Scientist: What is the target?

Colleague: Ribosome maturation factor RimP from Bacteroidota, and the binder is a nanobody. The site spans a helix, a neighboring strand and nearby loops. All structures and outcomes here are model predictions, untested by experiment.

Scientist: The target sequence is MIKRQEIEDLIAEQLEGTDQFLVELTINEANKIQVFLDSDSQLTITDCIKVSRQIESNLDREEDDFELNVSSAGLDLPLRKQRQYKKHLNKLMKIKTNNDETLLLRMDKVNDKSIEGIPLKKNKNAKKGAKKQFIELERVEIPFSSIIEGKIEVVF

The starting nanobody is QVQLQESGGGLVQAGSSLRLACAATGSTGSISIFGWYRQAPGKQRGMVAIIESDGSTEYADSVKGRFTISRDNAKNTVYLQMNSLKPEDTATYYCHAIGPSVSPGYFQVRSYWGQGTQVTVSS

Backbone model:
Amino acid sequence: MIKRQEIEDLIAEQLEGTDQFLVELTINEANKIQVFLDSDSQLTITDCIKVSRQIESNLDREEDDFELNVSSAGLDLPLRKQRQYKKHLNKLMKIKTNNDETLLLRMDKVNDKSIEGIPLKKNKNAKKGAKKQFIELERVEIPFSSIIEGKIEVVF
Amino acid sequence: QVQLQESGGGLVQAGSSLRLACAATGSTGSISIFGWYRQAPGKQRGMVAIIESDGSTEYADSVKGRFTISRDNAKNTVYLQMNSLKPEDTATYYCHAIGPSVSPGYFQVRSYWGQGTQVTVSS
């Protein structure tokens, strides 16, 4: 069986001294290994290639063959780690909370256990292309413990 | 999917040369890195040479000065020129490729392997 800990150790060794980190590692029953990475700055394809080489060069295939994919976390994917939030300061976030409410938040602060920002609500009276497409609501603090899903919201 | 097909292996005497080739075929994708790896019986698969799309190369210490990796980007083909072959170079040689897979909102790097070609160097 492919050992999850061995893969995690290889990844950690490659990322030592960088601002990159493992977001998620999955291994299915067909030995398909999926590695999702992010960084405090801008993750590149080269960064993913280096992790791929680290695993491919050091993980033994003699007993168990495998398929390896190394990916960025992506803008369309939910944020999985609290560490991911900090680089998205002042961006619009779609936040789903544990009471099944969803809010659009301009996040301007990330604390150890929470995020803060200005919730936005669509302005029903705004014409297409107007700068005031959103109404600002009262500032909120949202604990990470209450966040079920956070995603970057793309505004056109 | 990308498929890698090696050619050029064989049995040669020590001191001889061989040239391996590996052609990438299949679905569309840019290959960022080609590589040659080798595996002798009972040993782990080890890197021999790697070449990036910009022509940058890396070699294992045991083959520096004797082996040369090159690529033809138009043909999606990588070559390994192996000179001054030694019995220690006897192994199955595997073509390896790393290429991006396009997905909306993120990028992914996938690893591909050939089936291997045998190189045997007699003393």
């Amino acid at each position: 069986m492919i050992k999850r800990q061995e893969i995690e150790d290889l990844i950690a060794e490659q990322l030592e001294g960088t601002d990159q980190f493992l977001v998620e590692l999955t291994i299915n029953e067909a030995n398909k290994i999926q590695v999702f990475l992010d960084s405090d700055s801008q993750l590149t394809i080269t960064d993913c290639i280096k992790v791929s080489r680290q695993i491919e060069s050091n993980l033994d295939r003699e007993e168990d063959d495998f398929e390896l994919n190394v990916s960025s976390a992506g803008l369309d994917l939910p944020l999985r780690k609290q560490r991911q939030y900090k680089k998205h300061l002042n961006k619009l976030m779609k936040i789903k909370t544990n009471n099944d409410e969803t809010l659009l938040l301009r996040m301007d602060k990330v604390n150890d256990k929470s995020i803060e920002g200005i919730p936005l609500k669509k302005n029903k009276n705004a014409k297409k292309g107007a700068k005031k497409q959103f109404i600002e609501l009262e500032r909120v603090e949202i604990p990470f413990s209450s966040i079920i899903e956070g995603k970057i919201e793309v505004v056109f | 999917q990308v498929q890698l097909q090696e050619s050029g292996g064989g049995l040669v005497q020590a001191g001889s040369s061989l040239r391996l080739a590996c052609a990438a075929t299949g679905s569309t994708g840019s290959i960022s890195i080609f590589g040659w790896y080798r595996q002798a019986p009972g040993k782990q698969r080890g890197m021999v040479a790697i070449i990036e799309s910009d022509g940058s190369t890396e070699y294992a210490d045991s083959v520096k000065g004797r082996f040369t990796i090159s690529r033809d980007n138009a043909k999606n083909t990588v070559y390994l020129q192996m000179n001054s072959l030694k019995p220690e170079d006897t192994a199955t040689y595997y073509c390896h490729a790393i290429g991006p897979s396009v997905s909306p909102g993120y990028f992914q790097v996938r690893s591909y392997w050939g089936q291997g070609t045998q190189v045997t160097v007699s003393s």

Numbering runs sequentially along each chain, not by an antibody scheme. Each nanobody mutant is compared with the incumbent, the best design so far. What do Tyr106Glu and Val109Ser do in CDR3?

Colleague: They are expected to reduce affinity sharply. Tyr106 lies against the target's Ser71 and Gly74, while Val109 rests on its Ile45, Cys48 and Ile49. The mutant has no reliable pose, perhaps because polar replacements give up that packing.

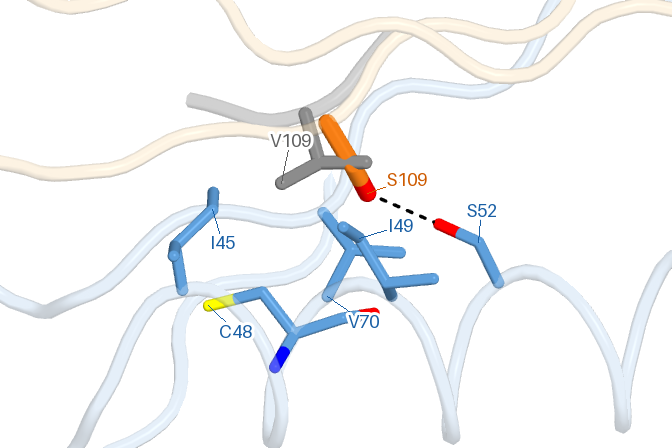
Val109Ser beside target Ile45, Cys48, Ile49 and Val70, with the old side chain gray, the new one orange and target residues blue. Throughout, dashed lines are the polar contacts of just the one model drawn; only those that persist from model to model count as bonds in the text.

Scientist: And Glu52Asn in CDR2 with Gly99Leu in CDR3?

Colleague: That pair is computed to be favorable and becomes the incumbent. Neither position touches the target steadily, before or after, so contacts don't explain the gain.

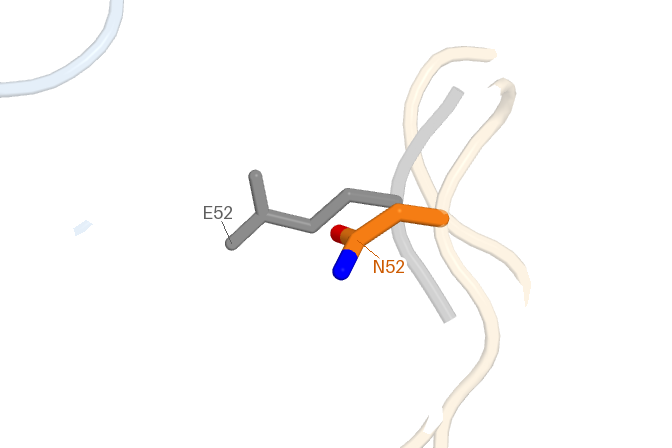
Glu52Asn, with no target residue near enough to draw.

Scientist: What about Ile33Gln in CDR1 with Tyr106Gln?

Colleague: Predicted affinity is essentially unchanged, so the incumbent stays. Either residue at 33 only grazes the target. Gln106 trades packing on target Ser71 for a hydrogen bond to the Ser72 backbone, suggesting the ring is dispensable.

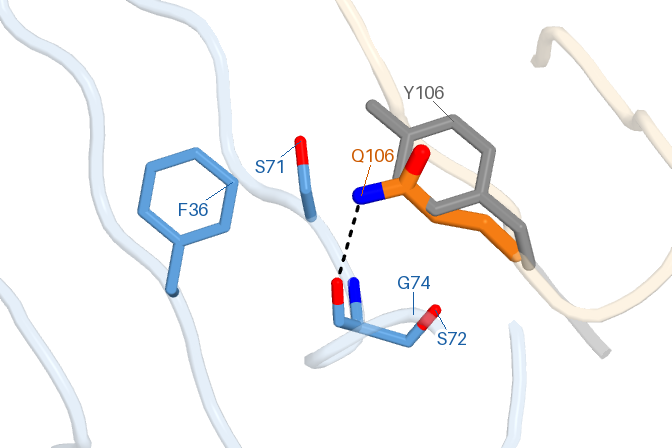
Tyr106Gln near target Ser71, Ser72 and Gly74.

Scientist: How do Glu58Tyr in CDR2 and Phe107Tyr fare?

Colleague: They are computed to be strongly unfavorable. Glu58's salt bridge to the target's Arg53 disappears. Tyr107 keeps the backbone hydrogen bonds to target Ser72 but loses contact with Cys48. The missing charge, the added hydroxyl or both could be responsible.

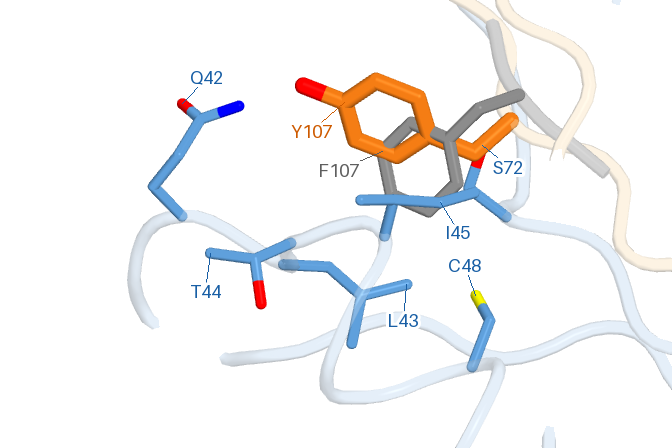
Phe107Tyr beside target Leu43, Thr44, Ile45, Cys48 and Ser72.

Scientist: Suppose we take Ile50Gly in CDR2 with Val109Leu?

Colleague: That mutant is expected to reduce affinity. Position 50 only brushes target Arg53 either way. Leu109 retains the backbone hydrogen bond to target Val70 but no longer packs on Ile45. Leucine may fit less well, though glycine could also loosen the nanobody's own strand.

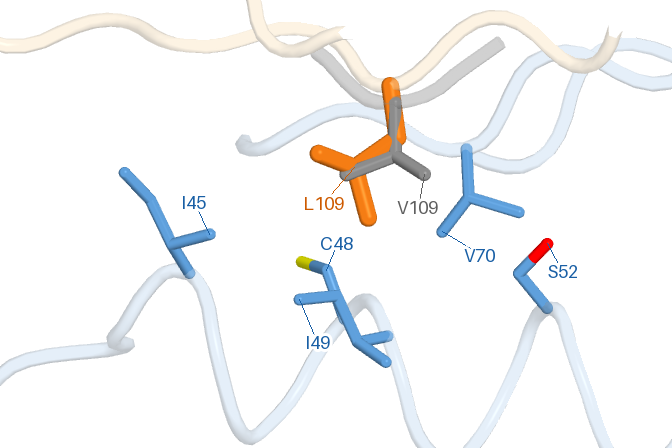
Val109Leu among target Ile45, Cys48, Ile49 and Val70.

Scientist: What happens with Ile33Arg and, in CDR3, Ser111Asn?

Colleague: A large reduction in affinity is expected. Arg33 brings positive charge near the target's Arg53. Ser111 hydrogen-bonds to target Glu56 and pairs backbone to backbone with Leu68. Asn111 bonds to target Ser52 instead of Glu56, and its bond to Leu68 is no longer between backbones. Both repulsion and disturbed pairing are plausible.

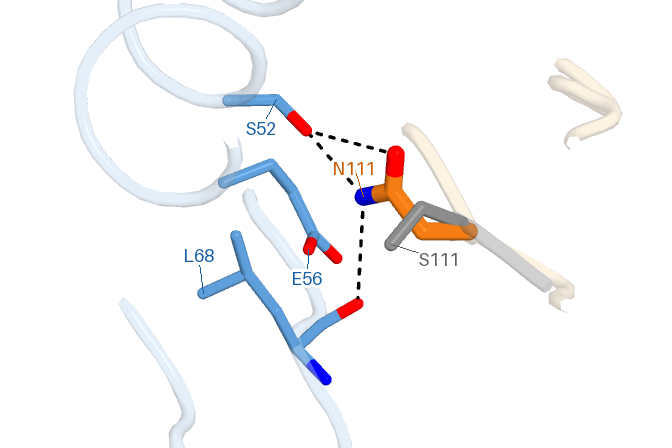
Ser111Asn with target Ser52, Glu56 and Leu68.

Scientist: And Ile33Pro with Gln108Glu in CDR3?

Colleague: Together they are expected to enhance affinity, and both carry forward. Pro33 makes as little contact as isoleucine did. Glu108 keeps the hydrogen bond to target Asn69 and the packing on Ser71, and now packs on Asn69 too. That closer fit may help, but the mutations aren't separated.

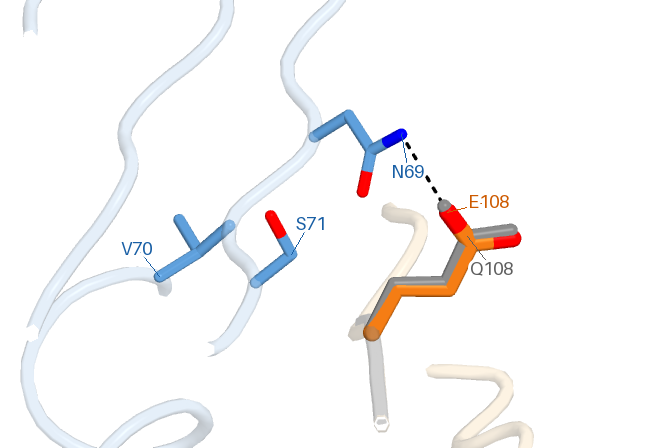
Gln108Glu beside target Asn69, Val70 and Ser71.

Scientist: What comes of Pro33Leu with Phe107Val?

Colleague: This is computed to be favorable and becomes the incumbent. Leu33 packs against the target's Arg53, as the nanobody's Ile50 now does. Val107 touches fewer residues than phenylalanine, but retains target Leu43, Ile45 and the backbone bonds to Ser72. A small hydrophobic side chain seems sufficient there.

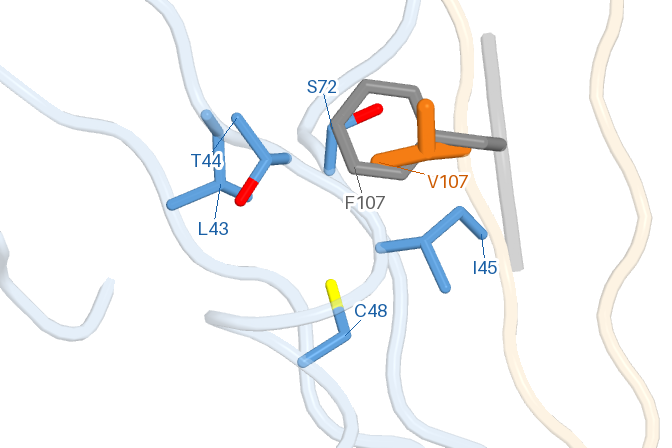
Phe107Val beside target Leu43, Ile45, Cys48 and Ser72.

Scientist: How about Glu58Gln and Val107Thr?

Colleague: The combination is computed to be unfavorable. Both roughly preserve shape while changing chemistry. Gln58 turns the salt bridge with target Arg53 into a hydrogen bond. Thr107 swaps a methyl for a hydroxyl and loses target Leu43. Either could account for the decline.

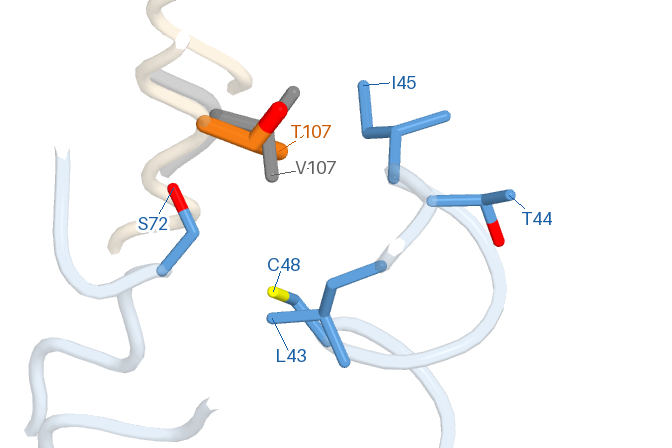
Val107Thr near target Leu43, Ile45 and Ser72.

Scientist: What do Arg110Ser and Ser111Lys do in CDR3?

Colleague: They are expected to reduce affinity greatly. Arg110 packs on target Asn69, close to the like-charged Lys32, and Ser111 bonds to Glu56 and Leu68. The mutant has no dependable pose, so crowding by lysine is only a guess.

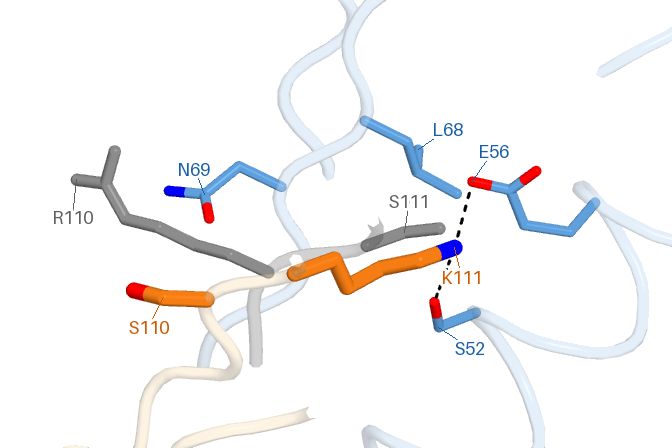
Ser111Lys and Arg110Ser with target Ser52, Glu56, Leu68 and Asn69.

Scientist: And Tyr106Arg with Arg110Gly?

Colleague: The pair is computed to be about neutral, and the incumbent holds. Arg106 loses the packing on target Ser71, and Gly110 loses that on Asn69 along with the like charge near Lys32. Neither original side chain appears essential, although effects could cancel.

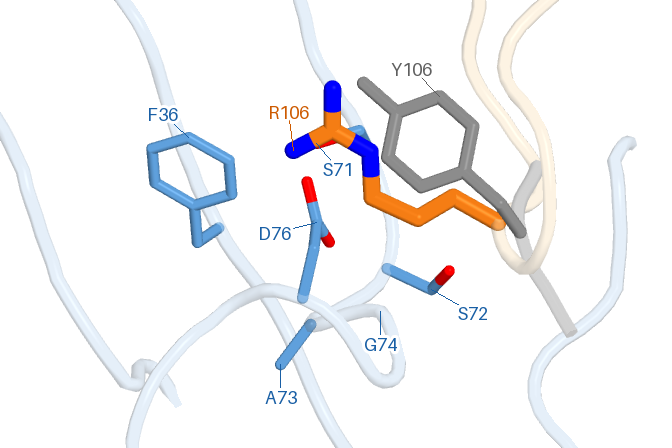
Tyr106Arg near target Phe36, Ser71, Ser72, Gly74 and Asp76.

Scientist: What about Ile50Met with Arg110Lys?

Colleague: No real change in affinity is expected, so neither is adopted. Methionine packs on target Arg53 as isoleucine does, while Lys110 just skims Glu67, Leu68 and Asn69. Position 110 again looks permissive.

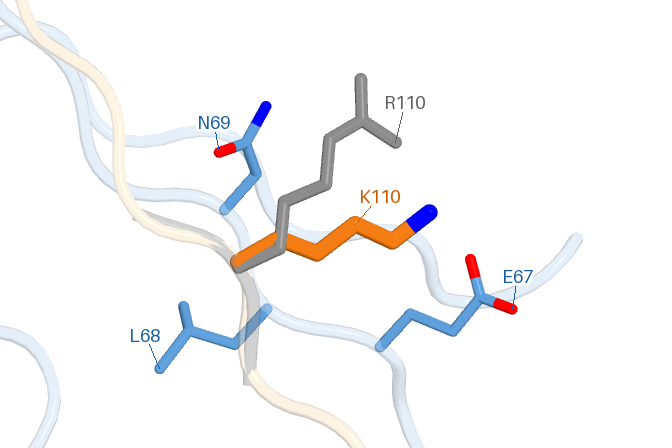
Arg110Lys beside target Glu67, Leu68 and Asn69.

Scientist: How does Leu33Ile with Ser111Arg turn out?

Colleague: It is computed to be very unfavorable. Arg111 gains a salt bridge to target Glu56, but the backbone pairing with Leu68 goes, as does the hydrogen bond from the nanobody's Trp113 to Glu56. Ile33 also gives up packing on target Arg53. The new charge pair apparently cannot make up for these losses.

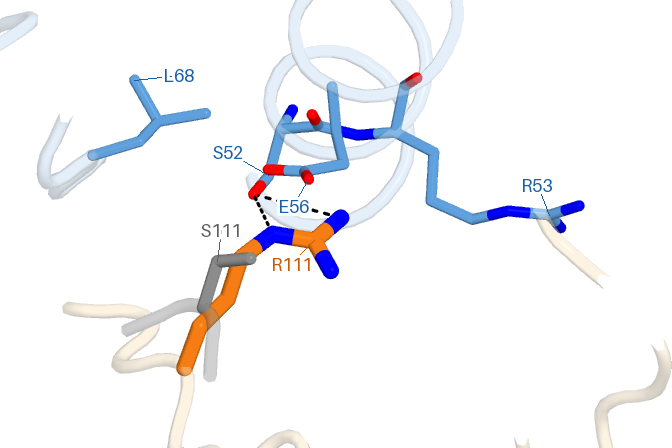
Ser111Arg among target Ser52, Arg53, Glu56 and Leu68.

Scientist: And Gly105Asn with Val109Ile, both in CDR3?

Colleague: Expected affinity is much reduced. Asn105 adds packing and a backbone bond to target Leu75, which glycine doesn't make in the incumbent. Ile109 loses target Ile45, and other nanobody contacts with Arg53, Ser71 and Leu43 disappear. An extra methyl at 109 or a stiffer loop at 105 may shift the fit.

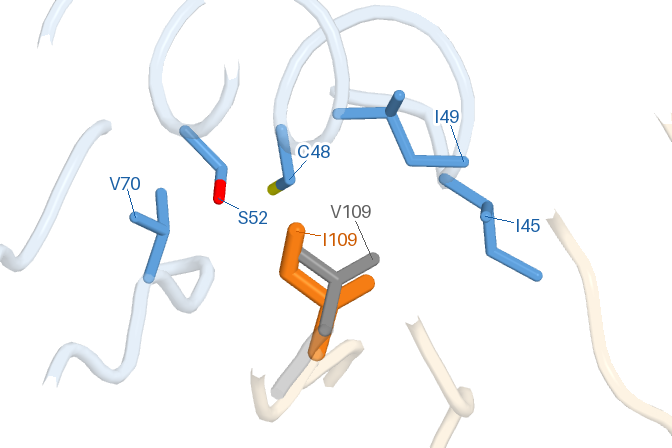
Val109Ile among target Ile45, Cys48, Ile49 and Val70.

Scientist: What of Ser32Met in CDR1 with Val109Gly?

Colleague: That mutant is computed to be markedly unfavorable. Met32 packs on target Ile49, which serine only grazes. Gly109 keeps the backbone bond to target Val70 but loses all of valine's packing, probably leaving a hydrophobic gap that methionine cannot offset.

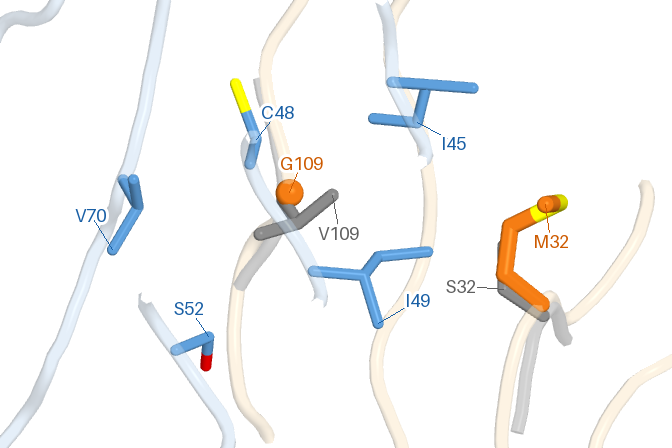
Val109Gly and Ser32Met with target Ile45, Cys48, Ile49 and Val70.

Scientist: And Val109Leu with Ser111Val?

Colleague: These are expected to reduce affinity substantially. Leu109 again misses target Ile45. Val111 has no hydroxyl to offer target Glu56 and also loses the backbone bond to Leu68. Between them, the nanobody's Glu108 bond to target Asn69 goes too, suggesting that the paired strand is disturbed.

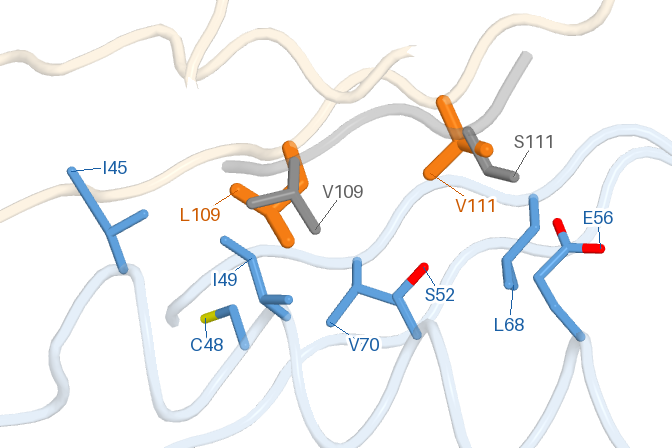
Val109Leu and Ser111Val with target Ile45, Cys48, Ile49, Glu56, Leu68 and Val70.

Scientist: What about Ile50Thr with Val109Tyr?

Colleague: The computed effect is strongly unfavorable, with no trustworthy pose. Ile50 normally packs on target Arg53, and Val109 sits between the target's helix and strand. Tyrosine is probably too bulky for that space, though threonine may contribute.

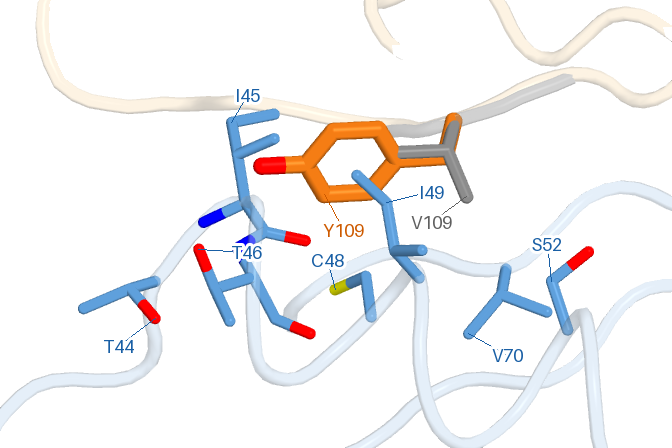
Val109Tyr laid onto the incumbent's pose, near target Ile45, Cys48, Ile49 and Val70.

Scientist: Which design is best overall?

Colleague: The incumbent carrying Ile33Leu, Glu52Asn, Gly99Leu, Phe107Val and Gln108Glu. It is expected to enhance affinity greatly over the start, and its interface is confidently predicted.

Its sequence is QVQLQESGGGLVQAGSSLRLACAATGSTGSISLFGWYRQAPGKQRGMVAIINSDGSTEYADSVKGRFTISRDNAKNTVYLQMNSLKPEDTATYYCHAILPSVSPGYVEVRSYWGQGTQVTVSS

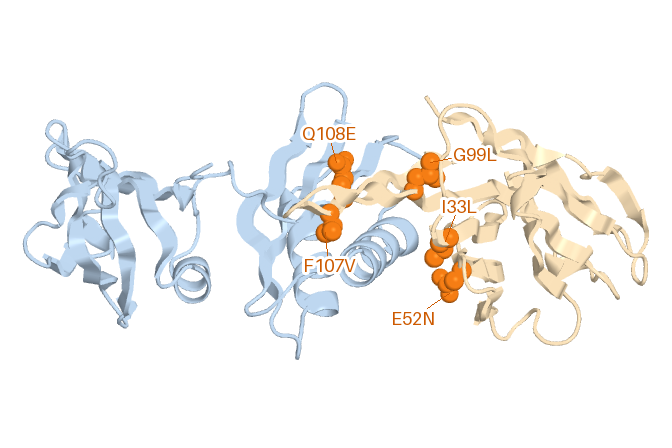
The final complex, target pale blue and nanobody pale orange, with side chains that differ from the start as orange spheres.

Scientist: So what does this target want from a binder?

Colleague: The predictions favor a CDR3 that runs along the target's strand, with nanobody positions 107, 109 and 111 making backbone bonds to target Ser72, Val70 and Leu68. They prefer valine at 109, against the target's Ile45, Cys48 and Ile49, and a small serine at 111, bonded to its Glu56. Every mutant replacing either fares worse, though always with a second mutation.

Hydrophobic valine suits 107, and glutamate suits 108 beside target Asn69. Around target Arg53, the predictions favor a negative charge at nanobody position 58 and aliphatic packing from 33 and 50. Positions 106 and 110 look more flexible in what they accept. The changes to avoid are resizing 109, enlarging 111, adding a hydroxyl at 107, neutralizing 58 and putting positive charge near Arg53.